The binder covers a mostly helical surface of the bacterial regulatory protein RecX, where leucines, a proline, an alanine and a tyrosine lie among many arginines. The binder is an 89-residue minibinder that meets this surface with its first, second and fourth helices. Every complex described here is modelled, and every binding outcome is a prediction rather than a measurement.

Target sequence: MGDKAGALPVALRILARRDHSEAELRRKLQERGFGCGETEAAVTRMKGLGYLDDSRFARQWAESAVRNGRGFGPRIRLELLRRGVAETIISEVLVSLTGDYQERQVLESVVARKFGSFDCRKADDREKRRIVSYLQRRGFSLSLILDVLHEQQGCRGNLF

Starting binder, the first working design: GEEDEGGAGADARQEAREERLERENPPLFNILERLLDVVEEREENPGEVSEEEYQRKKQVLKNAFMKILAKAPESLDQLKKVFMKILQQ

Folding the sequences together gives this model.
Amino acid sequence: MGDKAGALPVALRILARRDHSEAELRRKLQERGFGCGETEAAVTRMKGLGYLDDSRFARQWAESAVRNGRGFGPRIRLELLRRGVAETIISEVLVSLTGDYQERQVLESVVARKFGSFDCRKADDREKRRIVSYLQRRGFSLSLILDVLHEQQGCRGNLF
Amino acid sequence: GEEDEGGAGADARQEAREERLERENPPLFNILERLLDVVEEREENPGEVSEEEYQRKKQVLKNAFMKILAKAPESLDQLKKVFMKILQQ
């Protein structure tokens, strides 16, 4: 028990693979059996070195999510909360994102990439509902989803 | 089904890919850990070696790291950033 690598080298290897929130790093160290004292010492050291910064983490995570079509707005808030990021930081990130990304343009990109072969005129109602639900779960507004699907994928009439 | 909610599954695949990155680059991660050891030993025992010998130990690790990194793909940017930050200590 005293002959295993300490929390600090383990934290370093974790952070060298990708950026983390403080809460994520604490969880991973605790899952590996490190006690609270040793975990907090490692977290404090990594913060002092500049490797842990919840604001930086949240901005990078959110930008990646938007660019890869994994979410927008409310979905990003949920995912950042799940990762232990403070509400004040999340709000600042979401304000910044709405300055940099327009919901319609992001939605059009996701539709083209994920559903580019979809033909609304040939799809049955269940397939149409599945696509709308998929996009709603990622945080896009229903009115915008229907507008984009109508204009980009040839949908006419009631999608629901 | 196939359209299962991708959040947890996508996180697991990302984590597995990152763990594979470490597994495929053991010398780089080993050199990183040795650099941390050198820095921590200096902080714990400041009079044990001269400043010149301390800087020489770091330079040897930097040279080895950069030589191996030169053959590696761009996806190691985070590893490089962490290494360079510790080196400045």

Problem: Binder Glu33 rests against target Pro9 and forms a salt bridge with target Arg13, while binder Leu79 shares a backbone hydrogen bond with target Ala16. Is binding better after E33Y and L79V, or not?

Solution: Not. It is predicted to be far worse. The variant cannot be placed reliably on RecX, so its contacts are unknown. Losing the charge pair or putting a β-branched valine in a helix could each contribute.

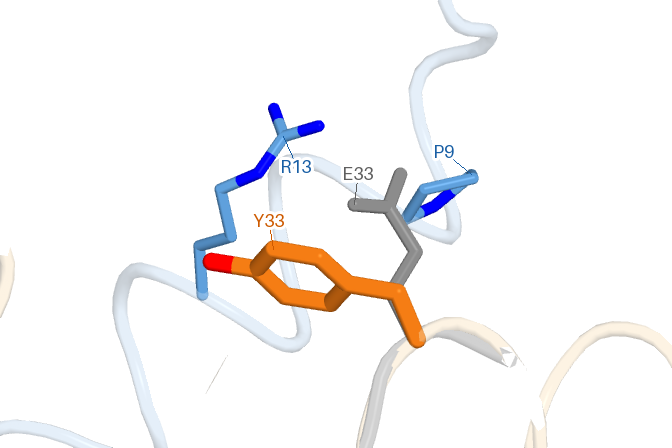
E33Y beside target Pro9 and Arg13, with the old side chain in gray, the new one in orange and target residues in blue. Dashes in these pictures mark polar contacts in a single prediction; the text counts only contacts that most of the models share.

Problem: In helix 4, binder Val82 and Ile86 both touch target Leu12 and Tyr51, and Val82 also meets target Ala16. What do V82F and I86L do to affinity?

Solution: They have no discernible effect on predicted affinity, and the working design stays. Phe82 also reaches target Leu15, but Leu86 leaves target Leu12, and binder Gln78 and Leu79 lose contacts with target Ala16. Gains and losses may cancel.

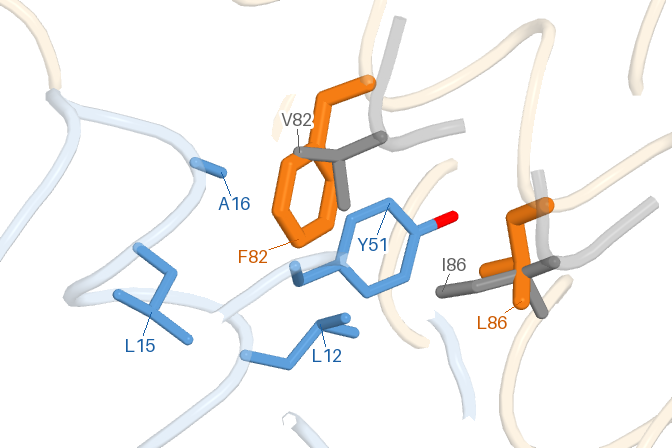
V82F and I86L with target Leu12, Leu15, Ala16 and Tyr51.

Problem: Binder Asp37, in helix 2, makes no lasting contact with RecX. Does the D37M variant represent an improvement in binding?

Solution: Yes, a large predicted improvement, and it becomes the working design. Met37 makes no lasting contact either, but elsewhere binder Asp4 pairs with target Arg75, binder Asn30 hydrogen-bonds to target Arg13, and binder Lys85 to the backbone of target Gly50. The effect seems indirect: methionine favors a helix much more than aspartate does and may steady helix 2.

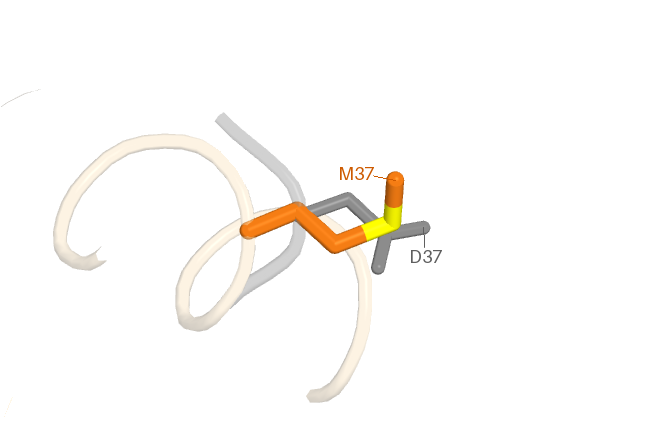
D37M, with no target residue near enough to draw.

Problem: Binder Leu32, in helix 2, lies against target Leu12. Would L32V disrupt binding?

Solution: Yes, predicted binding weakens. Val32 still meets target Leu12, but binder Phe29 and Leu36 lose their packing against target Arg13 and Pro9, respectively. The shorter, β-branched side chain probably alters how this helix seats.

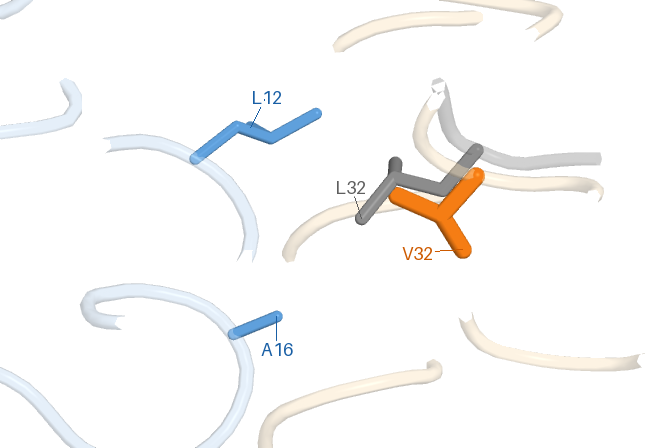
L32V with target Leu12 and Ala16.

Problem: Binder Leu21, in helix 1, grazes target Arg17. Binder Glu40, in helix 2, touches target Leu8 and pairs with target Arg45. Is binding better after L21K and E40F, or not?

Solution: Not. It is predicted to be worse. Lys21 brings a positive charge near target Arg17, and Phe40 lies against target Leu8 and Arg45 without a salt bridge. Binder Glu18 also loses its bridge to target Lys28, and binder Leu36 leaves target Leu8. Either replacement could be responsible.

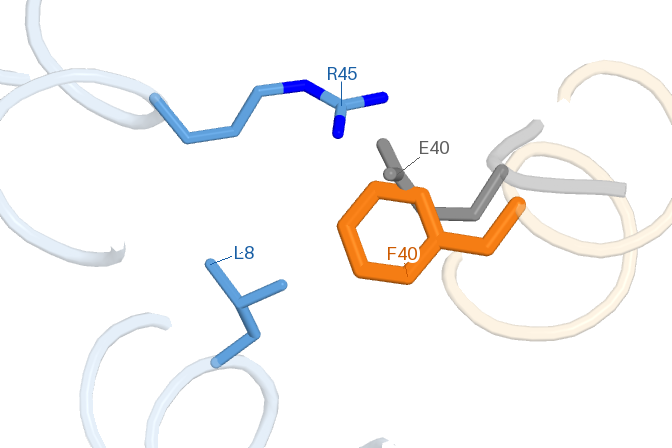
E40F with target Leu8 and Arg45.

Problem: In the working design, Val82 touches target Ala16, and the terminal Gln89 touches target Leu49. How do V82I and Q89M affect affinity?

Solution: Predicted affinity decreases. Ile82 spreads over target Leu15, Ala16 and Tyr51, and Met89 keeps target Leu49, but binder Leu36 loses target Pro9. Extra bulk in one place may loosen the fit in another, though the replacements cannot be judged separately.

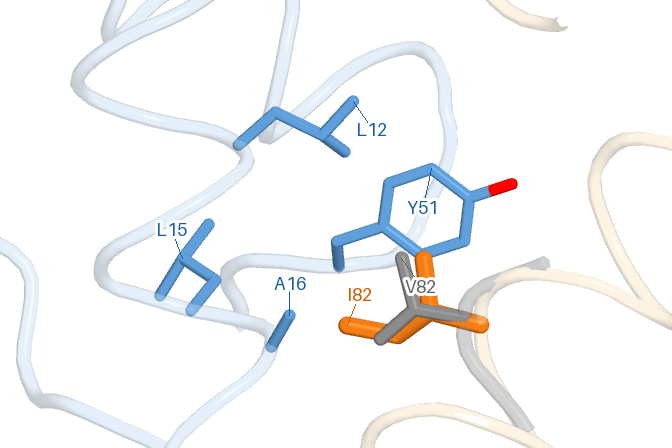
V82I with target Leu12, Leu15, Ala16 and Tyr51.

Problem: Binder Glu43, in helix 2, forms a salt bridge with target Arg45. Binder Lys85, in helix 4, lies along target Gly50 and Tyr51 and hydrogen-bonds to the glycine backbone, near the like charge of target Arg56. Does the variant with E43N and K85Y improve binding?

Solution: No, it is a predicted regression. Asn43 only brushes target Arg45, and Tyr85 retains just target Tyr51. Binder Asp4 loses target Arg75, and binder Leu36 loses target Pro9. Each replacement removes a polar interaction, and either may contribute.

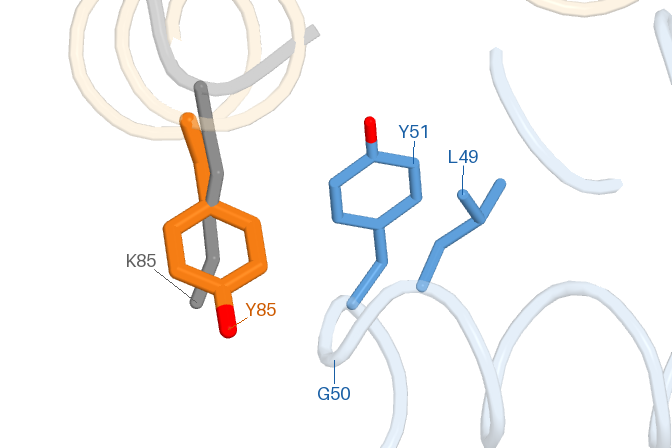
K85Y with target Leu49, Gly50 and Tyr51.

Problem: Binder Leu21 makes only glancing contact with target Arg17. Would L21E disrupt binding?

Solution: Yes, predicted binding is severely disrupted. Glu21 finds no lasting partner, despite the nearby arginine. So small a change in contacts does not explain the result. Since the variant with Lys21 also fares worse, leucine may be supporting the binder's own fold.

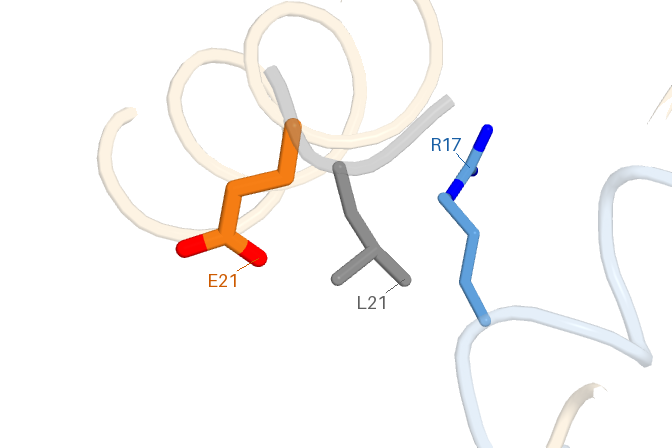
L21E with target Arg17.

Problem: Binder Phe29, in helix 2, nestles against target Arg13, Ala16 and Arg17, while binder Gln89 touches target Leu49. Is binding better after F29Y and Q89F, or not?

Solution: Not. It is predicted to be much worse, and no dependable arrangement of the complex emerges. The tyrosine hydroxyl may be hard to accommodate in a snug site, but Phe89 could also be the cause.

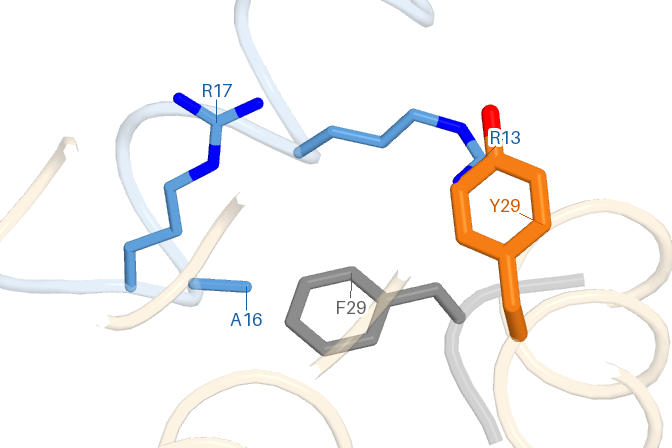
F29Y, laid onto the earlier design's pose, with target Arg13, Ala16 and Arg17.

Problem: Binder Gly6, in the opening loop, makes a backbone hydrogen bond to target Arg82. What is the effect of G6W on affinity?

Solution: None is discernible in the prediction, so glycine stays. Trp6 leans on target Arg75, while binder Asp4 loses its salt bridge to that arginine and binder Lys85 its hydrogen bond to target Gly50. The loop appears to trade one interaction for another.

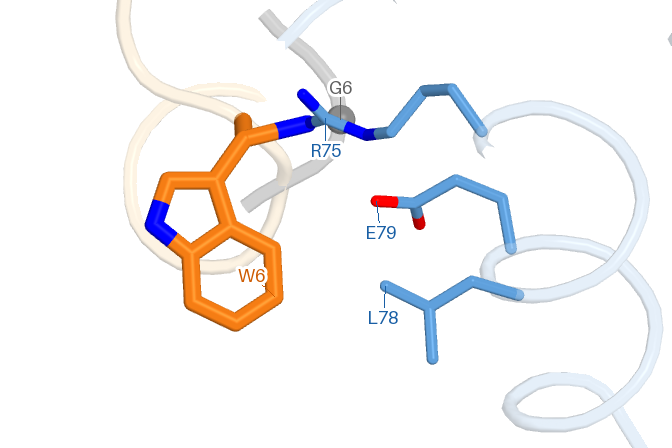
G6W with target Arg75, Leu78 and Glu79.

Problem: Binder Glu43 pairs its negative charge with target Arg45. Does the E43W variant represent an improvement?

Solution: No, it is a large regression in predicted binding. Trp43 rests against target Arg45, and the salt bridge is gone. This variant alone cannot tell us whether the missing charge or the bulky, rigid ring matters more.

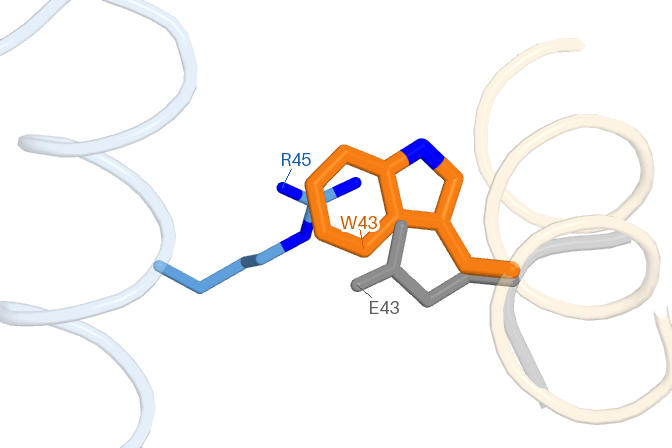
E43W with target Arg45.

Problem: Binder Lys85 runs along target Gly50 and Tyr51 and donates a hydrogen bond to the glycine backbone. Would K85I disrupt binding?

Solution: Yes, binding is expected to weaken. Ile85 keeps target Tyr51 but loses Gly50, and binder Asp4 parts from target Arg75. Tyr85 shows the same losses, which suggests that lysine's long, flexible chain spans this target loop better than a branched or aromatic one.

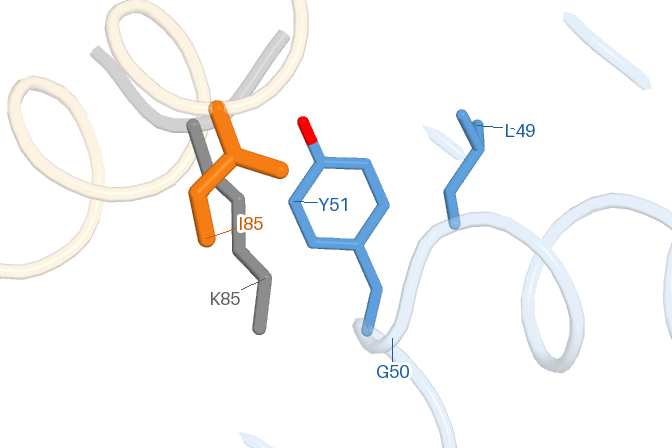
K85I with target Leu49, Gly50 and Tyr51.

Problem: Binder Glu43 bridges to target Arg45. Binder Gln78, in helix 4, hydrogen-bonds to the backbone of target Leu15 and touches target Ala16, Arg17 and Arg18. Is binding better after E43R and Q78N, or not?

Solution: Not better; predicted binding is about unchanged, and neither replacement is kept. Arg43 lies against target Arg45 despite their like charges. Asn78 hydrogen-bonds to the backbones of target Leu15 and Ala16 but packs only against Arg18. Unless Asn78 compensates, the salt bridge at position 43 looks dispensable, pointing to shape as tryptophan's difficulty.

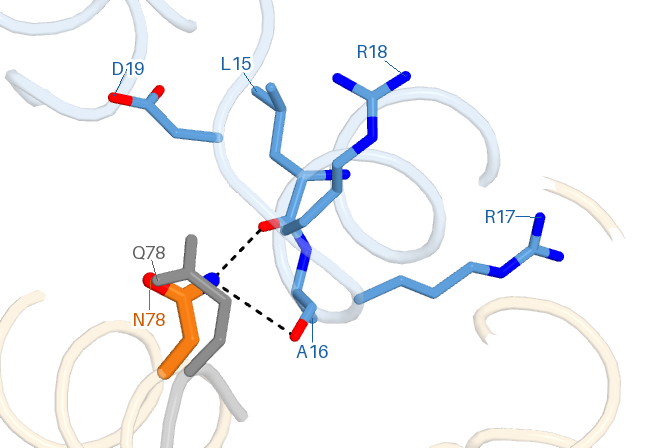
Q78N with target Leu15, Ala16, Arg17, Arg18 and Asp19.

Problem: Binder Glu43 still pairs with target Arg45, and binder Ile86 touches target Leu12 and Tyr51, with a backbone hydrogen bond to the tyrosine. How do E43R and I86L affect affinity?

Solution: Predicted affinity increases, and both replacements join Met37 in the working design. Arg43 rests against target Arg45, while Leu86 shifts to target Leu49 and keeps the hydrogen bond. Binder Phe29 gains a backbone hydrogen bond to target Arg13, and binder Lys85 loses its bond to target Gly50. The helices may settle into a better fit. Each replacement has appeared in a neutral variant with another partner, so neither earns the credit alone.

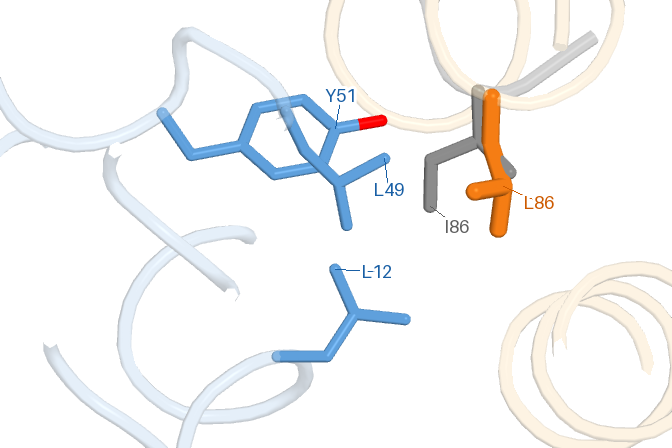
I86L with target Leu12, Leu49 and Tyr51.

Problem: Binder Glu22, in helix 1, lies against target Arg13 and Arg17 and forms salt bridges with them. Does the E22M variant improve binding?

Solution: No; predicted binding is neither better nor worse, and Glu22 stays. Met22 touches only target Arg17, and binder Phe29 loses its hydrogen bond to target Arg13 and its contact with Ala16. Binder Glu19 now pairs with target Arg17, which may cushion these losses.

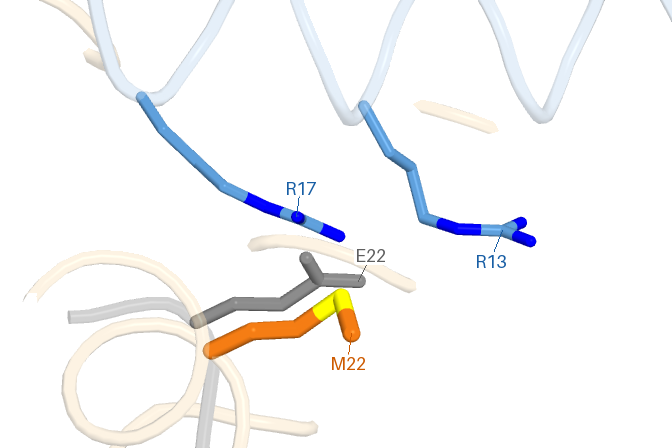
E22M with target Arg13 and Arg17.

Problem: Binder Leu32 meets target Leu12, while binder Glu33 touches target Pro9 and pairs with Arg13. Would L32M and E33D disrupt binding?

Solution: No, modelled binding looks undisturbed, and the working design stands. Met32 reaches target Leu12, Arg13 and Ala16, and Asp33 keeps the salt bridge but leaves Pro9. Binder Phe29 loses its hydrogen bond and its contact with target Ala16, and binder Leu86 leaves target Leu49. Methionine's wider reach may offset this.

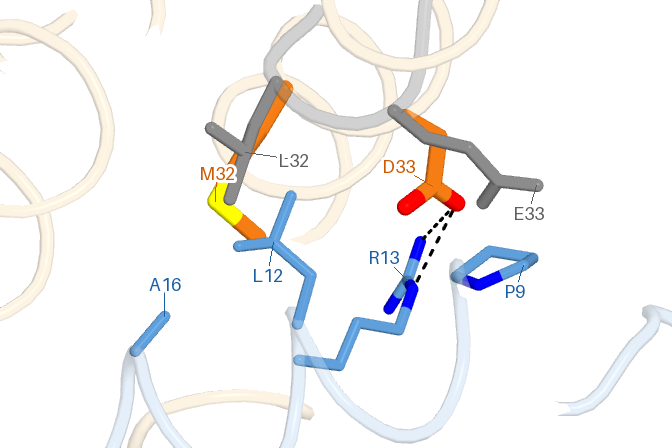
L32M and E33D with target Pro9, Leu12, Arg13 and Ala16.

Problem: Binder Asp11, in helix 1, forms salt bridges with target Arg82 and Arg83. Is binding better after D11W, or not?

Solution: Not better; the prediction is essentially unchanged, so Asp11 remains. Trp11 lies against the same arginines. Aromatic rings can interact favorably with arginine, which may make up for the lost charge pairs here.

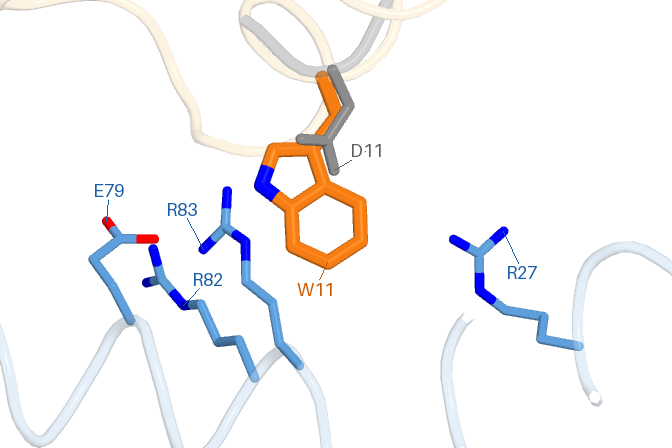
D11W with target Arg27, Glu79, Arg82 and Arg83.

The best design overall carries D37M, E43R and I86L. It is predicted to bind far better than the start, and its interface is modelled with confidence.

Final sequence: GEEDEGGAGADARQEAREERLERENPPLFNILERLLMVVEERRENPGEVSEEEYQRKKQVLKNAFMKILAKAPESLDQLKKVFMKLLQQ

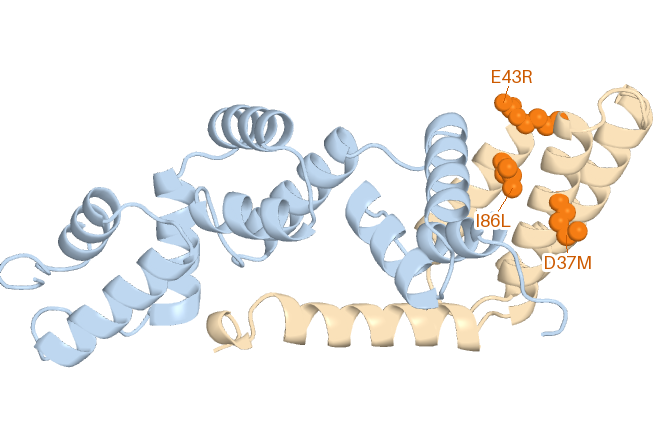
The final complex, with RecX in pale blue, the binder in pale orange and side chains that differ from the start as orange spheres.

For this target, the predictions favor a closely fitted nonpolar center. Binder Phe29, Leu32 and Leu36 cover the target helix from Leu8 to Arg17, while binder Val82, Lys85 and Leu86 extend the interface to target Leu49, Gly50 and Tyr51. Binder position 32 suits leucine or, in a paired variant, methionine, and position 85 suits lysine. An amide at position 78 reaches the target backbone. With little or no target contact, binder Leu21 is favored over glutamate and Met37 over aspartate, both strongly.

Around that center, the favored design sets acids at binder positions 11, 18, 22, 33 and 40 against target arginines. Not every charge pair is needed, since Trp11 and Met22 are tolerated and Arg43 is favored alongside Leu86. The predictions argue against binder Glu21, Val32, Trp43 and Ile85. They also counsel caution with tyrosine at 29, 33 or 85 and phenylalanine at 40, although these appear only together with a second replacement.